The binder covered a surface of the Bola-like protein from Basidiomycota where an exposed strand edge ran beside a helical face. The binder's first strand paired with that edge, its helix rested against the helical face, and a loop near its N terminus reached along one side.

Target sequence: MPTTREDLEKAIHDSFRVSHLEIEDQSSGCGANYAIVLVSEDFEGKLSLAKHRMVNEALKEQISQMHAFSQKTFTPKQYEAYLAKGN

Starting binder: GEDPYVRPEGDPSPARLRLELQGQPFEAEIRRESATEVSITVRDARGRERRLRAPAAQASRALWALLDRIERELLAAQ

Computed backbone of the complex, before any changes:
């Protein structure tokens, strides 16, 4: 069964306290491609790789069904700073 | 599966992961080379690549170890 946006959203909410979530379906004829922006206080105190690793562990079943997965991970404070830079 | 990044045997397409380390974008490609081996390439925003080969059963471990080394180098350069 290919991963759906709904499956991905549920897995994320089941695993993280979500302050903000964006999911973009970038899929083409080649297979499932998703990009996310995930903002969670669960990322506080973590370096970038640690945050990505938490996401990949939580979503490993979904990612195994994808050809490409892109992520940006932020604490709420980091996300505010990201937005202030015009992003 | 223990290795979500390894495509099934017979699938020629690589798996791709895109992430940011210390605010810098990186792309990892995991390409099956044989029944038992993968190649892992991590490319930075300037196109510089790091490549390694690993047993397919160890693809995730090899990928995360390489990314960890990259992050440590970025932190040391600050």
């Amino acid at each position: 069964m290919p991963t759906t946006r709904e499956d991905l959203e549920k897995a994320i909410h089941d695993s993280f306290r979500v302050s903000h979530l964006e999911i973009e379906d970038q899929s083409s004829g080649c297979g499932a491609n998703y990009a996310i922006v995930l903002v969670s206080e669960d990322f506080e105190g973590k370096l970038s790789l640690a945050k990505h690793r938490m996401v990949n562990e939580a979503l490993k079943e979904q990612i195994s069904q994808m050809h490409a997965f892109s992520q940006k991970t932020f604490t709420p404070k980091q996300y505010e700073a990201y937005l202030a830079k015009g992003n | 599966g223990e290795d979500p990044y390894v495509r099934p045997e017979g699938d020629p397409s690589p798996a791709r992961l895109r992430l940011e380390l210390q605010g810098q974008p990186f792309e990892a490609e995991i390409r099956r080379e044989s029944a038992t081996e993968v190649s892992i390439t991590v490319r930075d925003a300037r196109g510089r690549e790091r490549r390694l080969r690993a047993p397919a059963a160890q693809a995730s471990r090899a990928l995360w170890a390489l990314l960890d080394r990259i992050e440590r180098e970025l932190l040391a350069a600050q």

All structures and binding outcomes described here came from computation, not from measurement. Each design was made from the parent sequence, meaning the best binder up to that point, and was compared with it. Mutations were always in the binder.

## Design 1: Trp64

Mutating tryptophan 64 to glutamate made the modelled interaction much weaker. From the binder's helix, the indole had lain against target Leu49, His52, Arg53 and Asn56. Glutamate reached only Arg53, forming a salt bridge, and binder Tyr5 and Glu71 also lost packing. One charge pair apparently could not replace a broad aromatic surface.

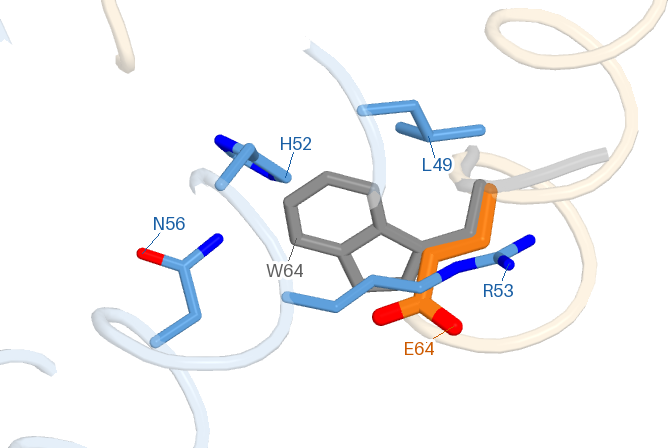
Tryptophan 64 (gray, old) to glutamate (orange, new), with target Leu49, His52, Arg53 and Asn56 in blue. The close-ups each come from a single predicted structure, whose polar contacts are dashed; the text follows the consensus of the predictions, so the two can differ.

## Design 2: Arg18

With arginine 18 changed to threonine, the design came out behind in the prediction. Both versions of this first-strand residue made backbone hydrogen bonds with target Phe69 and Gln71, and both touched and hydrogen-bonded to Ser70. The contacts did not explain the loss.

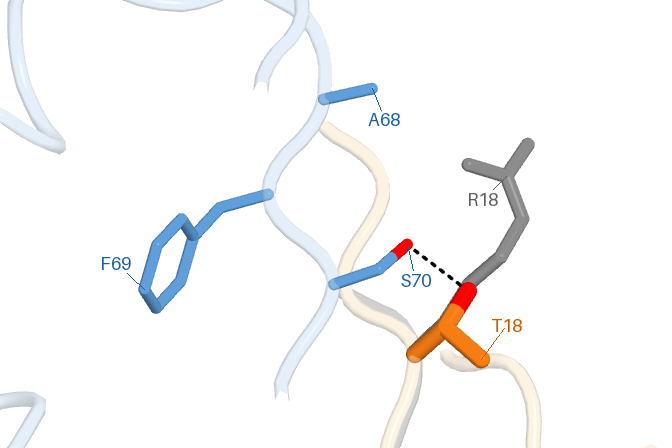
Arginine 18 to threonine, beside target Ala68, Phe69 and Ser70.

## Design 3: Ala15

Alanine 15 to phenylalanine strengthened the modelled interaction. At the start of the first strand, alanine had only grazed target His67, whereas the ring settled against Ile63, Met66 and His67. It probably covered nonpolar surface that a methyl group could not reach. This design became the parent sequence.

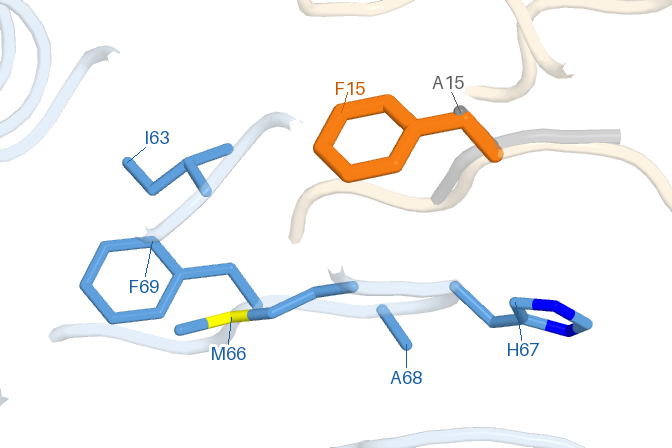
Alanine 15 to phenylalanine, with target Ile63, Met66, His67, Ala68 and Phe69.

## Design 4: Arg18 and Leu19

Arginine 18 to glutamate, together with leucine 19 to aspartate, fell far behind in the prediction. Arg18 had paired with the target strand and Leu19 had rested on target His52, but the mutant could not be placed reliably. Adjacent acids may have disrupted this central stretch, although their separate effects were unknown.

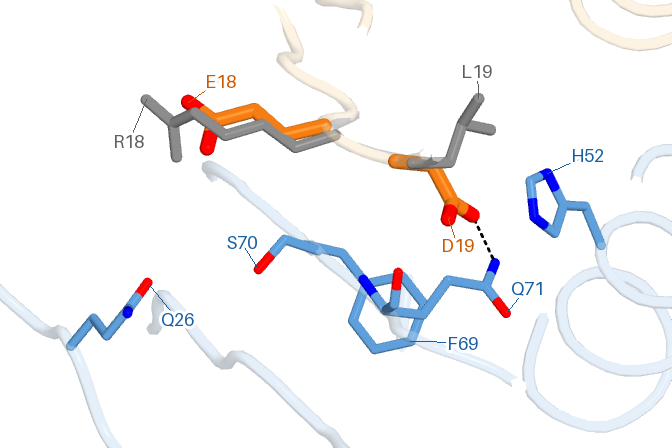
Arginine 18 to glutamate and leucine 19 to aspartate, near target His52, Phe69, Ser70 and Gln71.

## Design 5: Glu20

Changing glutamate 20 to glutamine left the prediction about level, and the parent sequence stood. This strand residue kept its backbone hydrogen bond to target His52, while its salt bridge with target Lys72 became a simple packing contact. The charge therefore seemed to contribute little.

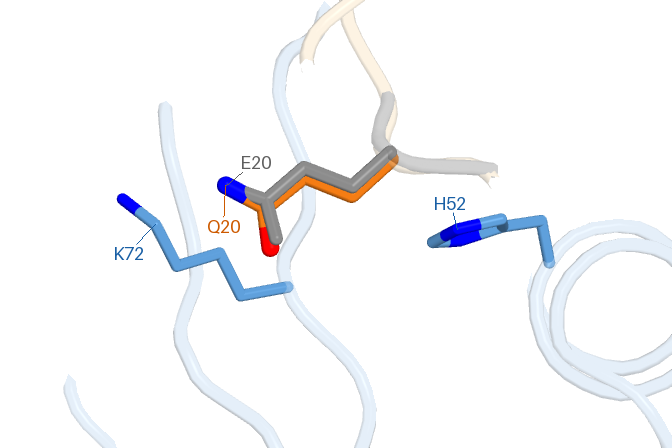
Glutamate 20 to glutamine, with target His52 and Lys72.

## Design 6: Arg16 and Arg18

The mutations arginine 16 to histidine and arginine 18 to glutamate weakened the modelled interaction. Backbone pairing with target His67, Phe69 and Gln71 survived, and Glu18 even added a hydrogen bond to target Ser70. The contacts offered no clear cause, and neither mutation could be blamed alone.

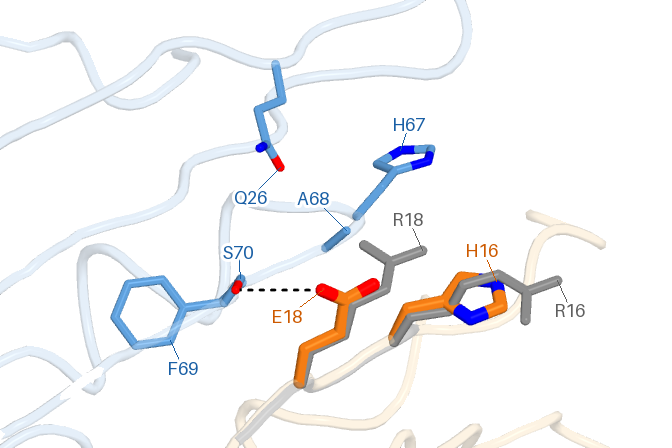
Arginine 16 to histidine and arginine 18 to glutamate, along target His67, Ala68, Phe69 and Ser70.

## Design 7: Leu17

Leucine 17 to valine trailed the parent sequence in the prediction. Leucine had reached from the first strand to target Phe69, which the shorter valine scarcely met. Valine generally suits strands, but reach seemed more important here. New packing by binder Phe15 and Asp68 did not make up the difference.

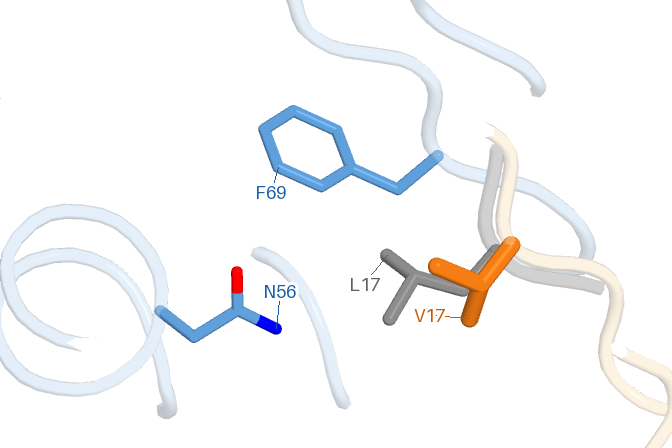
Leucine 17 to valine, near target Asn56 and Phe69.

## Design 8: Leu21 and Leu75

Combining leucine 21 to valine with leucine 75 to glutamate gave a weaker modelled interaction. At the end of the first strand, Val21 gave up most of leucine's contact with target Leu49. Position 75, in the helix, only brushed target Leu47 before and after. Binder Glu71 lost its packing on Leu47 and its hydrogen bonds to the target backbone at Ser48 and Leu49. These losses plausibly outweighed new polar contacts elsewhere, though either mutation could have contributed.

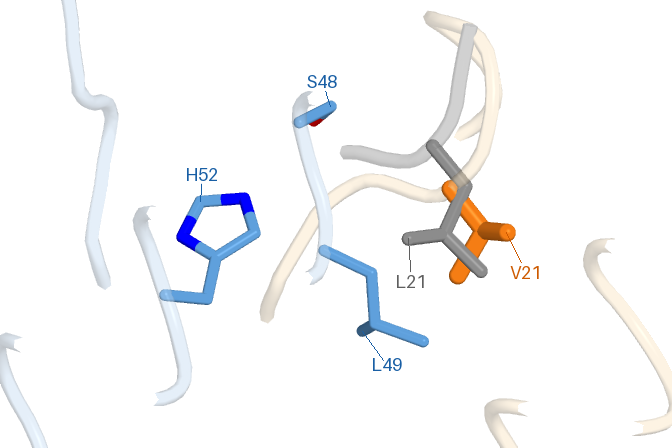
Leucine 21 to valine, with target Ser48, Leu49 and His52.

## Design 9: Leu21

Leucine 21 to threonine, made alone, also came out behind in the prediction. Threonine merely skimmed target Ser48 and Leu49, and binder Glu71 lost its hydrogen bond to Ser48. A new salt bridge from binder Asp68 to target Arg53 did not compensate. Like the previous design, this suggested that covering Leu49 required a longer nonpolar side chain.

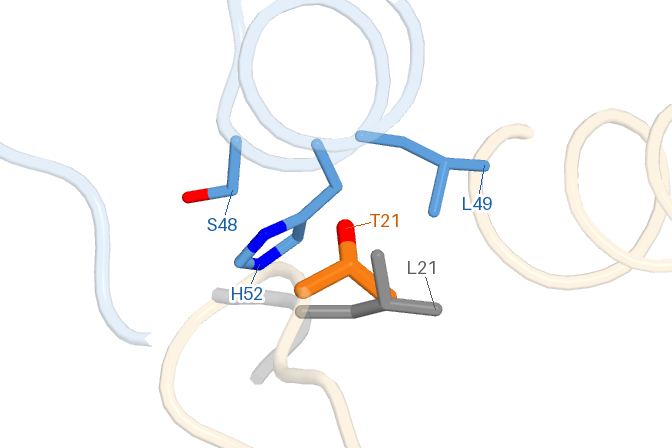
Leucine 21 to threonine, with target Ser48, Leu49 and His52.

## Design 10: Glu20

Shortening glutamate 20 to aspartate made no clear difference to the modelled interaction, so the parent sequence was retained. Both the backbone hydrogen bond to target His52 and the salt bridge with target Lys72 persisted. The position appeared to tolerate a change in length as readily as a loss of charge.

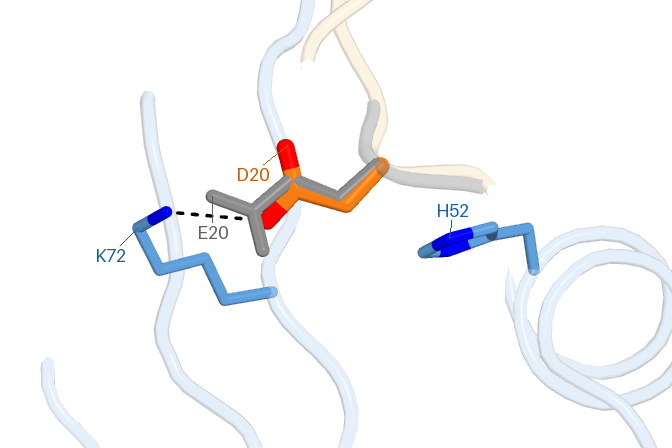
Glutamate 20 to aspartate, beside target His52 and Lys72.

## Design 11: Arg18 and Glu20

Arginine 18 to phenylalanine, paired with glutamate 20 to aspartate, came out ahead in the prediction. Both positions kept their contacts, with Phe18 lying on target Ser70. Elsewhere, binder Asp11 gained a hydrogen bond to target His67, and binder Phe15 reached target Ala68. Because Asp20 alone had been neutral, the gain probably came from phenylalanine, whose flat ring may have suited the face of the paired strands. Both mutations entered the parent sequence.

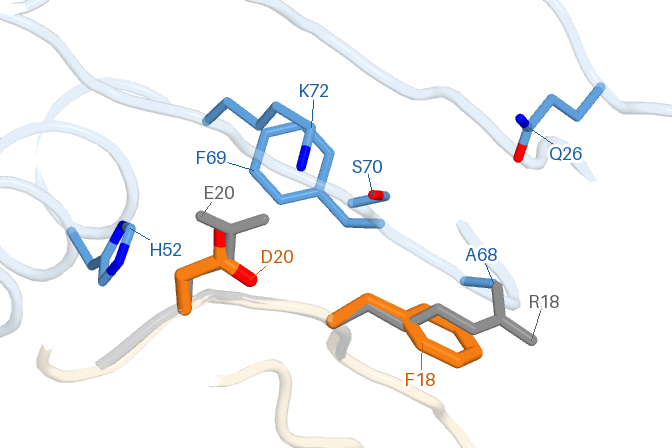
Arginine 18 to phenylalanine and glutamate 20 to aspartate, near target His52, Phe69, Ser70 and Lys72.

## Design 12: Trp64

On going from tryptophan 64 to phenylalanine, the modelled interaction got weaker. The smaller ring still met target Leu49, Arg53 and Asn56 but missed His52, and binder Asp11 lost its bond to target His67. Aromatic character alone seemed insufficient, so the breadth of the indole probably mattered.

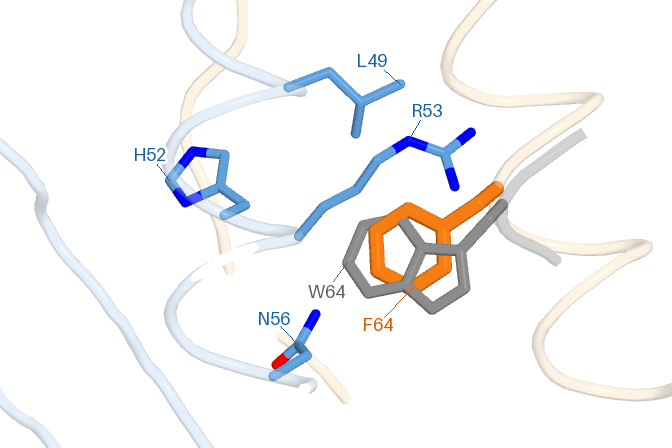
Tryptophan 64 to phenylalanine, with target Leu49, His52, Arg53 and Asn56.

## Design 13: Arg7 and Phe18

Arginine 7 to threonine plus phenylalanine 18 to tyrosine roughly tied in the prediction, and neither was kept. In the loop, Thr7 gave up arginine's hydrogen bonds to target Ser64, Met66 and His67. Tyr18 preserved the strand pairing and the contact with target Ser70. Either those loop bonds were worth little or the two mutations offset each other.

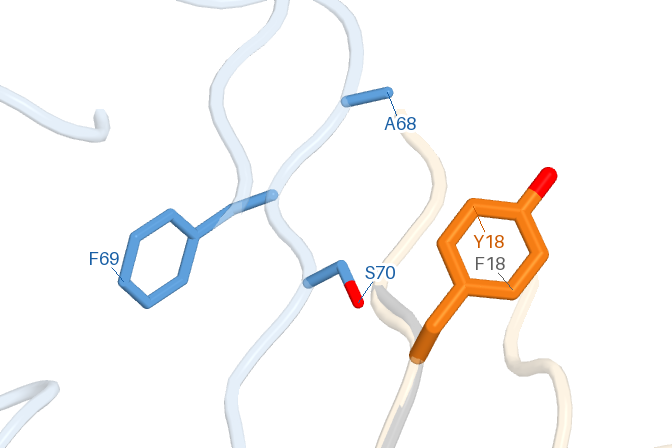
Phenylalanine 18 to tyrosine, beside target Ala68, Phe69 and Ser70.

## Design 14: Gln24

Glutamine 24 to glutamate left the modelled interaction essentially unchanged and was not carried forward. This position lay on the binder's second strand, where neither residue made lasting contact with the target, which probably explained the indifference to charge.

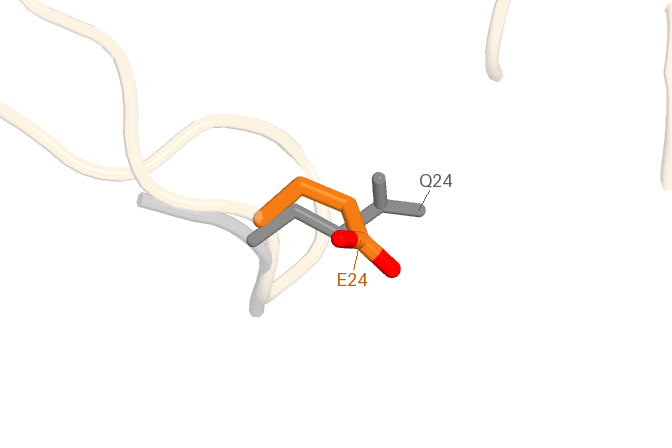
Glutamine 24 to glutamate, with no target residue near enough to draw.

## Design 15: Tyr5

Mutating tyrosine 5 to leucine put the design ahead in the prediction, making it the new parent sequence. From the loop, tyrosine had hydrogen-bonded to target Asn56 and leaned on Ile63, while leucine hardly touched either. Binder Phe15 gained contact with target Phe69, but binder Pro4 and Trp64 lost some packing. A smaller residue may have let Phe15 settle more closely, though the contacts did not clearly explain the gain.

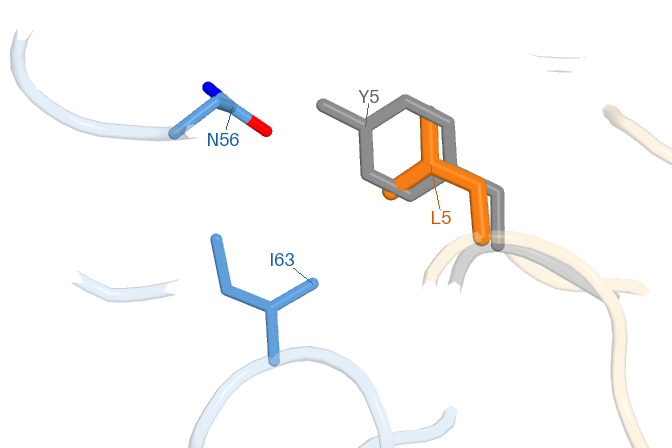
Tyrosine 5 to leucine, near target Asn56 and Ile63.

## Design 16: Leu19

Leucine 19 to tyrosine made the modelled interaction far weaker. Tyrosine kept the contact with target His52, reached Gln71 and hydrogen-bonded to Asn56, yet binder Phe15 came away from target Ala68 and Phe69. A bulky ring in the middle of the strand may have disturbed the surrounding fit, despite making more contacts of its own.

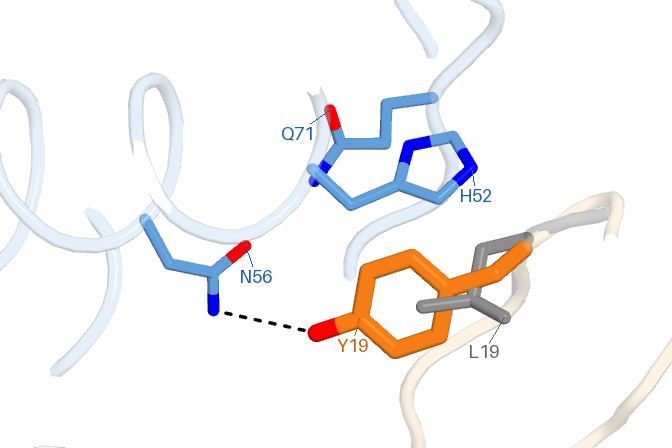
Leucine 19 to tyrosine, with target His52, Asn56 and Gln71.

## Design 17: Asp11 and Ser13

With aspartate 11 changed to glutamine and serine 13 to threonine, the prediction held about steady, and the parent sequence stayed. Both loop positions lost their hydrogen bonds to target His67, and binder Arg7 stopped resting against it. Such bonds may have added little because water could supply similar ones.

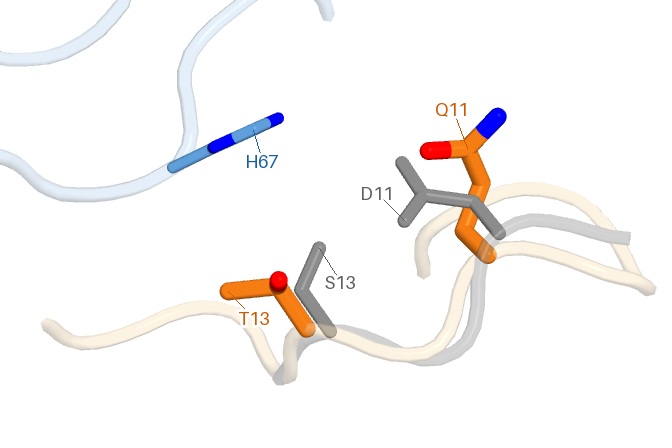
Aspartate 11 to glutamine and serine 13 to threonine, near target His67.

## Design 18: Arg7

Arginine 7 to tyrosine came out behind in the prediction. Arginine had hydrogen-bonded to the target backbone at Ser64 and Met66. Tyrosine bonded at Met66 and His67 instead and left Ser64, while binder Asp11 lost its bond to His67. Since threonine had been tolerated here alongside Tyr18, an awkward fit of the rigid ring seemed a likelier cause than the loss of arginine itself.

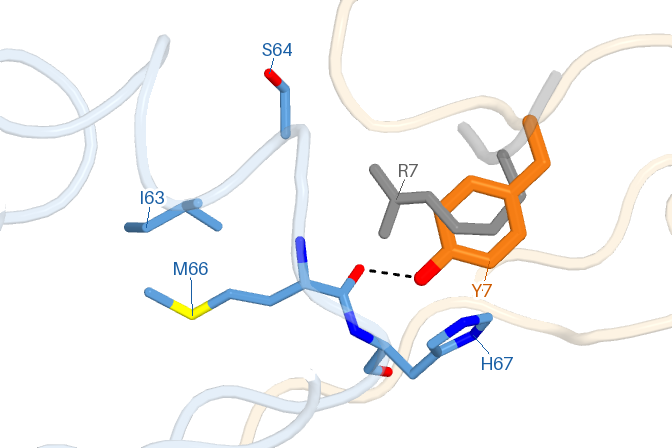
Arginine 7 to tyrosine, with target Ile63, Ser64, Met66 and His67.

## The final binder and its target

Design 15 was the best overall, far ahead of the starting binder in the prediction. It carried tyrosine 5 to leucine, alanine 15 to phenylalanine, arginine 18 to phenylalanine and glutamate 20 to aspartate.

Final binder: GEDPLVRPEGDPSPFRLFLDLQGQPFEAEIRRESATEVSITVRDARGRERRLRAPAAQASRALWALLDRIERELLAAQ

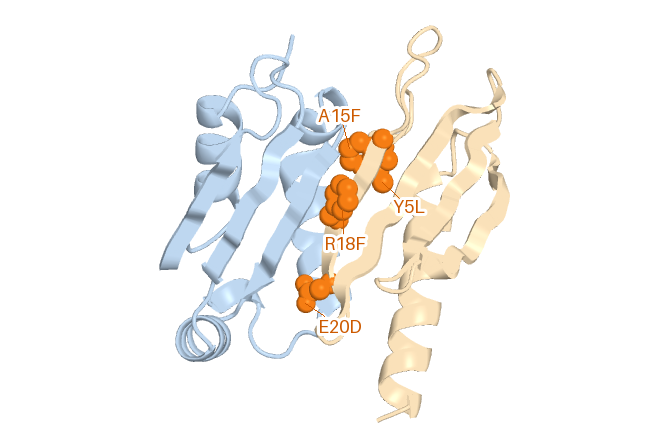
The final complex, with the target pale blue, the binder pale orange and side chains differing from the start as orange spheres.

The predictions favored a binder strand paired with the target backbone at His67, Phe69 and Gln71 and lined with well-fitted nonpolar side chains. These were aromatic rings at binder positions 15 and 18, and leucines at 17, 19 and 21, facing target Phe69, His52 and Leu49 respectively. On the binder's helix, tryptophan was preferred at 64, while Leu67 and Glu71 met target Leu49 but were never varied. In the binder's loop, leucine was favored over tyrosine at 5, and arginine over tyrosine at 7. Binder positions 11, 13, 20 and 24 accepted other polar residues.

The changes to avoid, by these predictions, were shorter side chains at 17 or 21, smaller ones at 64, threonine at 18 and tyrosine at 19. Acids at 18 or 19 were also suspect, although they appeared only in combined mutations.